Biochemist: The target is an archaeal 5'-deoxynucleotidase: MDDLVEFWGIASRLKSIPRKGWKERLRLDKVESVADHSFGVAALALFEGEKRGYDVGSLLKLALIHDLEEAITGDLTPRDKRRVSKNSLSQMRTEAIRSIIEKIPQTARDSYLGLWQDLRTGRTREARLIKALDKLEMALQAKEYERTGVDRRQLADFYLSATRQVTDQKLRRVLRNAVMHD

The starting minibinder is: GLSPAEVEEIRELVREAYDHFEDEAEAEGELDEESIDEFFEALKEFLYSLFPDPDVDEEIDELVDAVRRARQ

Here is the predicted structure of the unmutated complex.
Amino acid sequence: MDDLVEFWGIASRLKSIPRKGWKERLRLDKVESVADHSFGVAALALFEGEKRGYDVGSLLKLALIHDLEEAITGDLTPRDKRRVSKNSLSQMRTEAIRSIIEKIPQTARDSYLGLWQDLRTGRTREARLIKALDKLEMALQAKEYERTGVDRRQLADFYLSATRQVTDQKLRRVLRNAVMHD
Amino acid sequence: GLSPAEVEEIRELVREAYDHFEDEAEAEGELDEESIDEFFEALKEFLYSLFPDPDVDEEIDELVDAVRRARQ
């Protein structure tokens, strides 16, 4: 099978993986997929990256790959992560990433591994921005569910998680305005 | 002030929110006193948005602080 088609097969599975946190907390018939979330992060990264003069190409790559291993591991919630040891969780992620890397052309593998390493360590400003936008996107999606009738009380965990983890001062202000305004 | 039903609602929300925060912070290796402080400050702000009467803010603070102390 062509490596491009195999890579597409892995990536396309994200379209079918529901964001498990929404599914566990909300009684909605349909919740966004991991792919929907990844697109939302990429859209924010494009907008904010150009505004800041960051490397937009790197931002878009980071956004697309930041949850790609979930095509193999599934979307693990904080509760799921507490049920397994940190070593087992790290091994699961590493094995999933290795499987994905095998579908990437050999000349590009080091570049893709570098992106995953940057995400894990937060070493580059682009990776740190993606981590912040990841949480901001979640809070914005929670607000959309609230707007469509989900009780704000049920969304507390998502808003509080984002408030805690978004440390970028500009994005903290955006988050506060989006969440605290009725 | 807050009604008895509102007080119980706040207590339950605080307990559930802290449990979720603790799970998340432990999973990421980030459960420490600073993160706990930041969580409870954010929680108070969230509760102010649910109960926008400023006359109850001090009562909300006391409820949150009491639940926090009971867990320590």

Structural biologist: Every structure and binding outcome here is predicted, not measured.

Biochemist: Is binding diminished in the binder's E9->R/L13->A/E30->K variant?

Structural biologist: No, it's predicted to be about the same, in a different pose. Position 9 trades its salt bridge with target R153 for one with D157, though near the like-charged R25. Position 13 moves from target R153 to L160, and position 30 loses its bridge to R164. The starting design remains the current lead.

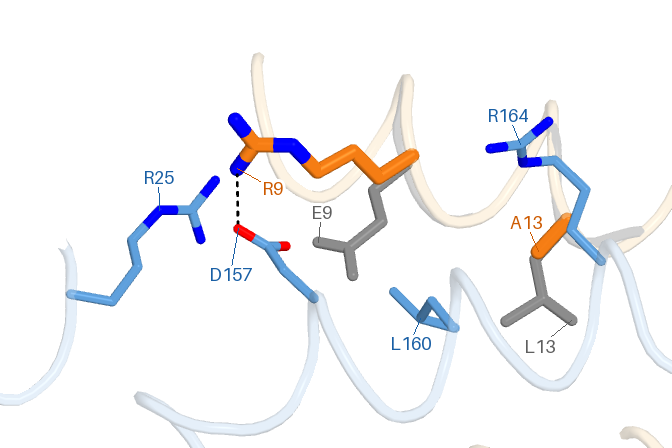
E9->R/L13->A near target R25, D157 and L160, with the old binder laid onto the new pose, old side chains gray, new ones orange and target residues blue. In every panel, a dashed line is a polar contact in that particular model; the text follows the consensus of the predictions, so the two can differ.

Biochemist: Would E12->R/H20->F/A27->V beat the current lead?

Structural biologist: Most likely, yes. On the binder's first helix, F20 keeps histidine's contact with target D157 and adds P78, while V27 extends from target K81 to R82. R12 makes no lasting contact. Extra nonpolar surface plausibly helps, and all three changes carry forward.

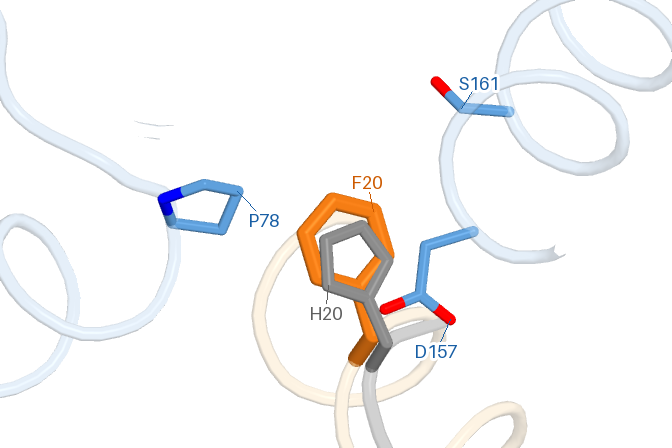
H20->F beside target P78, D157 and S161.

Biochemist: Any binding benefit from E9->R/V27->I/F39->Y/L43->E?

Structural biologist: None; it's a large predicted liability. The pose changes, with R9 pairing with target D157 and I27 losing contact. On the second helix, positions 39 and 43 leave target L160 for R176. Losing that hydrophobic contact may outweigh E43's new salt bridge.

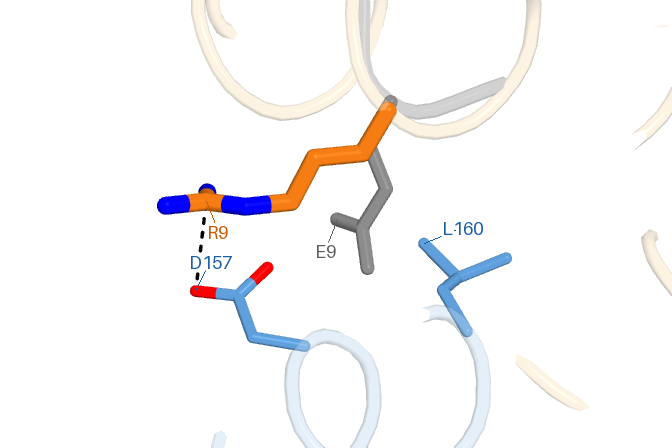
E9->R with target D157 and L160, the old binder laid onto the new pose.

Biochemist: Would E24->R/L43->N/F46->G loosen its grip?

Structural biologist: Yes, drastically in the prediction, which finds no reliable arrangement. The current lead's E24 bridges to target K135 and R164 and hydrogen-bonds to S161 and Q165, a site ill-suited to arginine. Glycine removes the ring lying against target R152, A156 and Y159. Either could be decisive, and N43 may contribute.

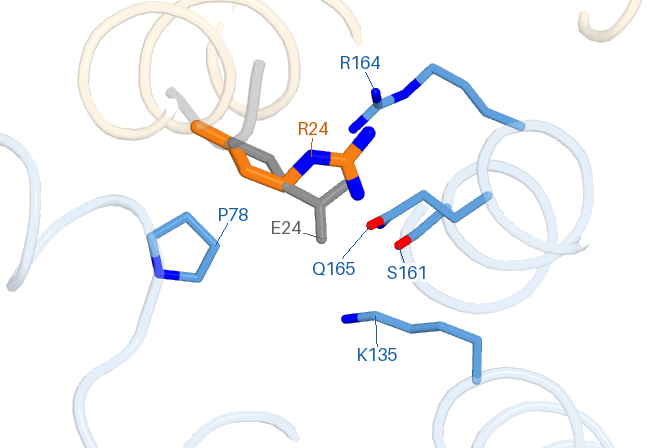
E24->R among target K135, S161, R164 and Q165, the variant laid onto the earlier pose.

Biochemist: After E16->Q/E22->R, does it bind more or less avidly?

Structural biologist: Apparently neither; predicted binding is about level. Position 16 only grazes the target either way. R22 replaces a salt bridge to target R82 with a like-charge encounter, and the binder's V27 and S49 lose contacts too, so those interactions look dispensable here. The current lead stays.

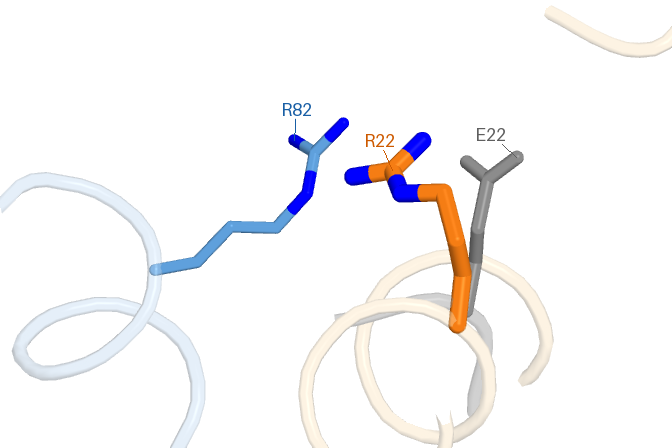
E22->R beside target R82.

Biochemist: What does F21->D/L50->E do to complex formation?

Structural biologist: It's predicted to be strongly disfavoured. E50 gains salt bridges to target R152 and R153, but D21 loses the ring's contact with R164. The pose shifts, pulling binder E24 from target P78, S161 and R164 and putting binder E16 near the like-charged D157. The new bridges apparently can't compensate.

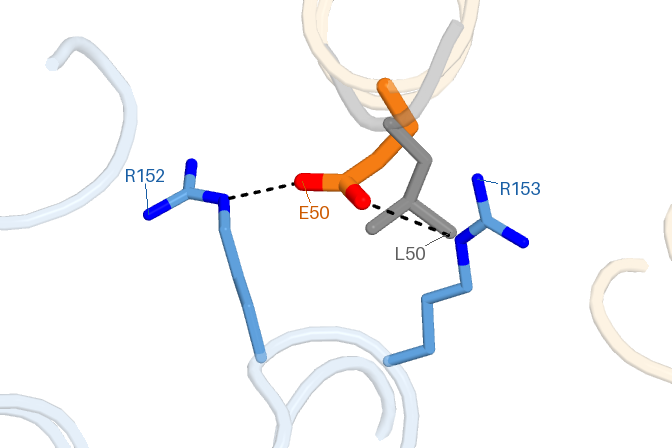
L50->E beside target R152 and R153.

Biochemist: Is binding diminished with L13->P/A17->S/F39->M/L50->I?

Structural biologist: Yes, severely in the model, with no trustworthy placement. The original residues touch target R152, R153, D157 and L160. Proline at 13 probably disrupts the first helix, though the other changes can't be cleared.

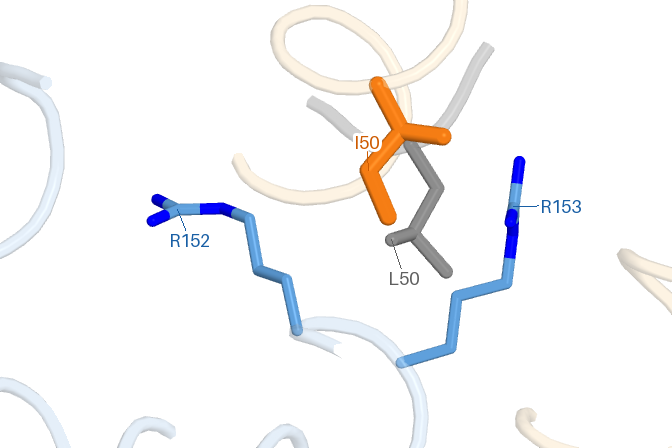
L50->I with target R152 and R153.

Biochemist: Would F20->H/E22->Q outdo the current lead?

Structural biologist: Probably not; it's predicted to fall short. H20 keeps target D157 but loses P78, Q22 loses the bridge to R82, and binder E24 loses K135. Since the E22->R variant held level, I suspect the missing phenylalanine matters more.

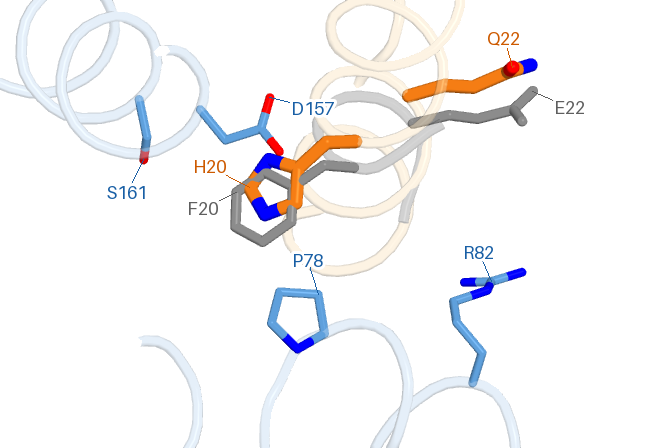
F20->H/E22->Q near target P78, R82 and D157.

Biochemist: Any benefit from E16->I/E26->R/F39->Q?

Structural biologist: None; predicted binding is far worse, with no dependable pose. R26 would turn a salt bridge with target R82 into repulsion, and Q39 removes the aromatic contact with L160. Position 16 is peripheral, but I can't apportion blame.

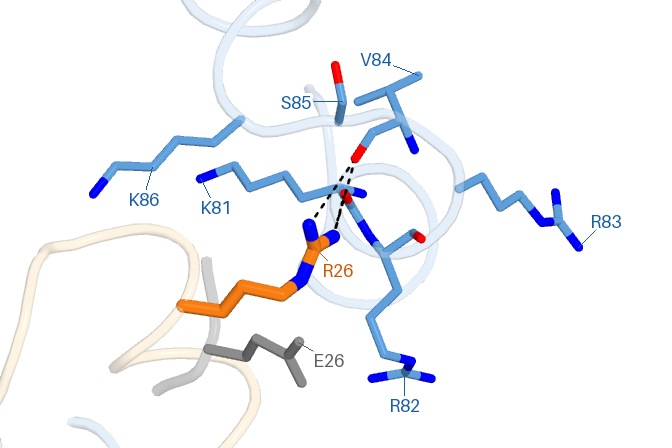
E26->R beside target K81, R82 and K86.

Biochemist: Would E26->A/L50->V cost it grip?

Structural biologist: No, its modelled grip tightens, making this the current lead. A26 still touches target R82 without the salt bridge, and V50 keeps leucine's contacts with R152 and R153. Binder D23 gains a bridge to target R79, perhaps through better seating, but the contacts don't reveal which change helps.

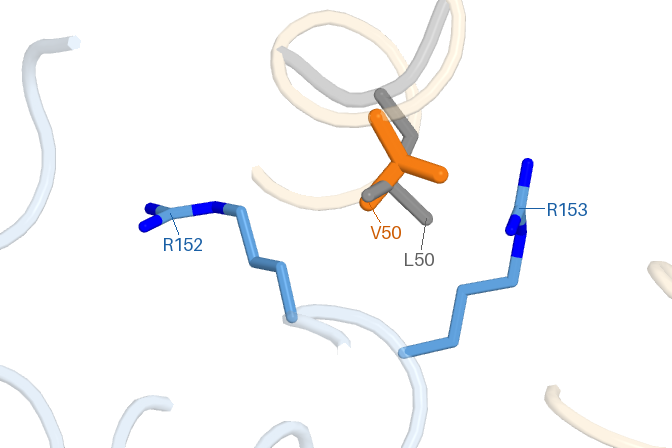
L50->V against target R152 and R153.

Biochemist: More or less avid after A25->I/A42->P?

Structural biologist: Far less, it seems; no convincing complex is predicted. Both alanines only brush the target, A25 at R164 and A42 at L160 and T163. Proline probably distorts the second helix, and isoleucine may add crowding.

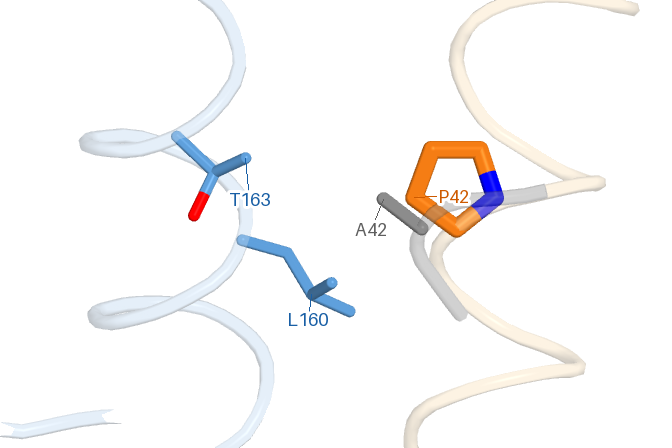
A42->P near target L160 and T163.

Biochemist: How does E16->N/A42->R/L43->E affect complex formation?

Structural biologist: It's predicted to be heavily disfavoured, without a credible pose. A42 and L43 sit lightly against target L160, where charged replacements plausibly fit poorly. N16, replacing a marginal contact, may also weaken its helix.

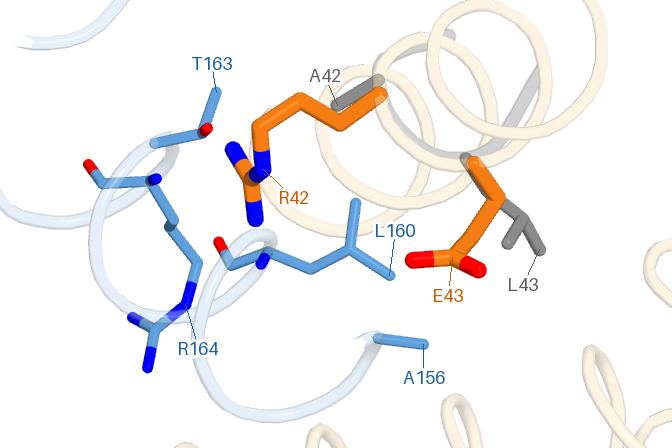
A42->R/L43->E near target A156, L160 and T163, the variant laid onto the earlier pose.

Biochemist: Does E9->W/E16->W/F20->T/A42->E diminish binding?

Structural biologist: Yes, sharply by prediction, and the placement is unreliable. The variant gives up E9's bridge to target R153 and F20's ring against P78, adds bulk at 16, and puts charge near target L160. Any of these could contribute.

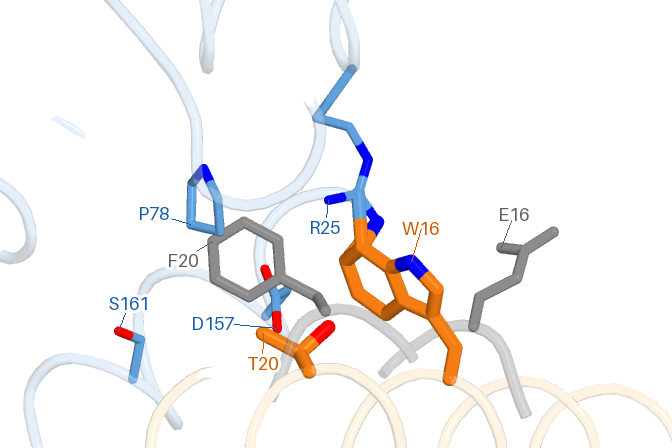
E16->W/F20->T near target R25, P78 and D157.

Biochemist: Would E22->I/A26->I beat the current lead?

Structural biologist: Probably not; they're predicted to be even. Position 22 still skims target R82 and position 26 still rests on it. The isoleucines find no new partner, and neither is kept.

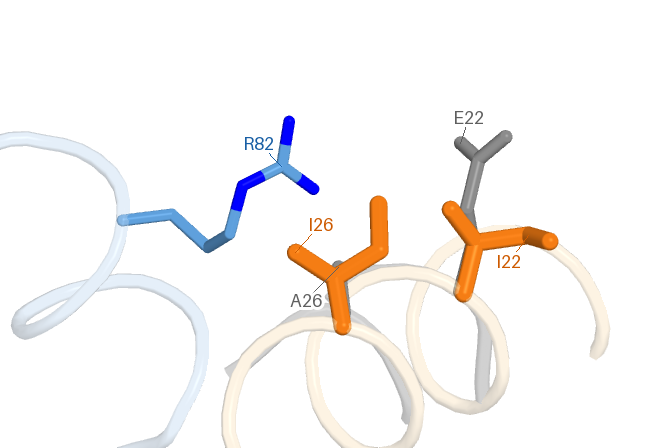
E22->I/A26->I beside target R82.

Biochemist: Any benefit from A17->S/A26->W/S49->T/D57->R?

Structural biologist: Yes, a predicted benefit, and all four are kept. S17 turns a glancing contact into a hydrogen bond with target D157. W26 spans target R82 and K86, with a backbone hydrogen bond to K86. T49 preserves serine's hydrogen bond to target R152, and R57 makes no lasting contact. S17 and W26 are the likeliest contributors, though neither is isolated.

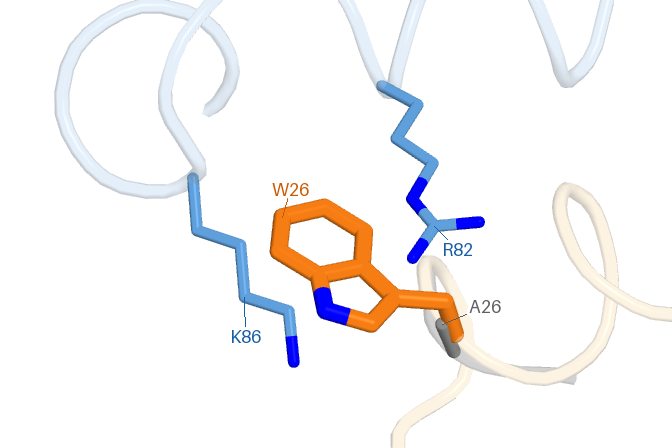
A26->W beside target R82 and K86.

Biochemist: Which design is best overall?

Structural biologist: That last variant, with a confidently modelled interface and far better predicted binding than the start: GLSPAEVEEIRRLVRESYDFFEDEAWVEGELDEESIDEFFEALKEFLYTVFPDPDVREEIDELVDAVRRARQ

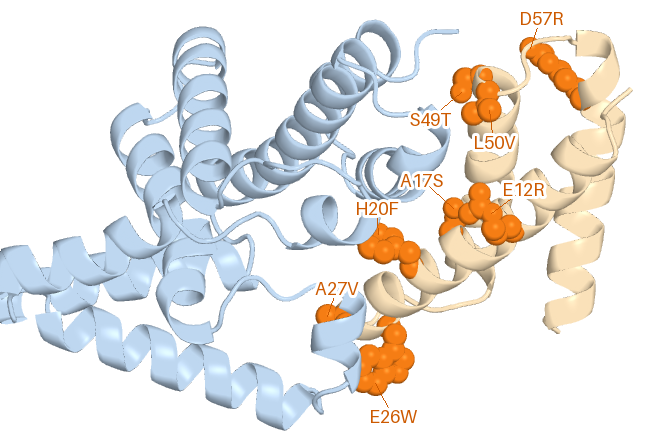
The final complex, target pale blue and binder pale orange, with side chains that differ from the start as orange spheres.

Biochemist: So what does this target want?

Structural biologist: The predictions favour acidic and nonpolar side chains on two intact helices. On the first, binder E24 meets target K135, S161, R164 and Q165, while D23 pairs with R79 and R82. Aromatic rings suit 20, against target P78; 21, against R164; and 26, along R82 and K86. V27 adds nonpolar contact nearby, and a small hydrogen-bond donor at 17 suits target D157.

On the second helix, they favour phenylalanine at 39, against target L160, and at 46, against R152, A156, Y159 and M180. A hydroxyl at 49 and valine at 50 suit the target's R152 and R153 patch.

Avoid helix prolines, charge at 42 or 43, positive charge at 24 or 26, and loss of the phenylalanines, although these warnings all come from combined changes. Position 22 looks tolerant, and an extra salt bridge is no guarantee of better predicted binding.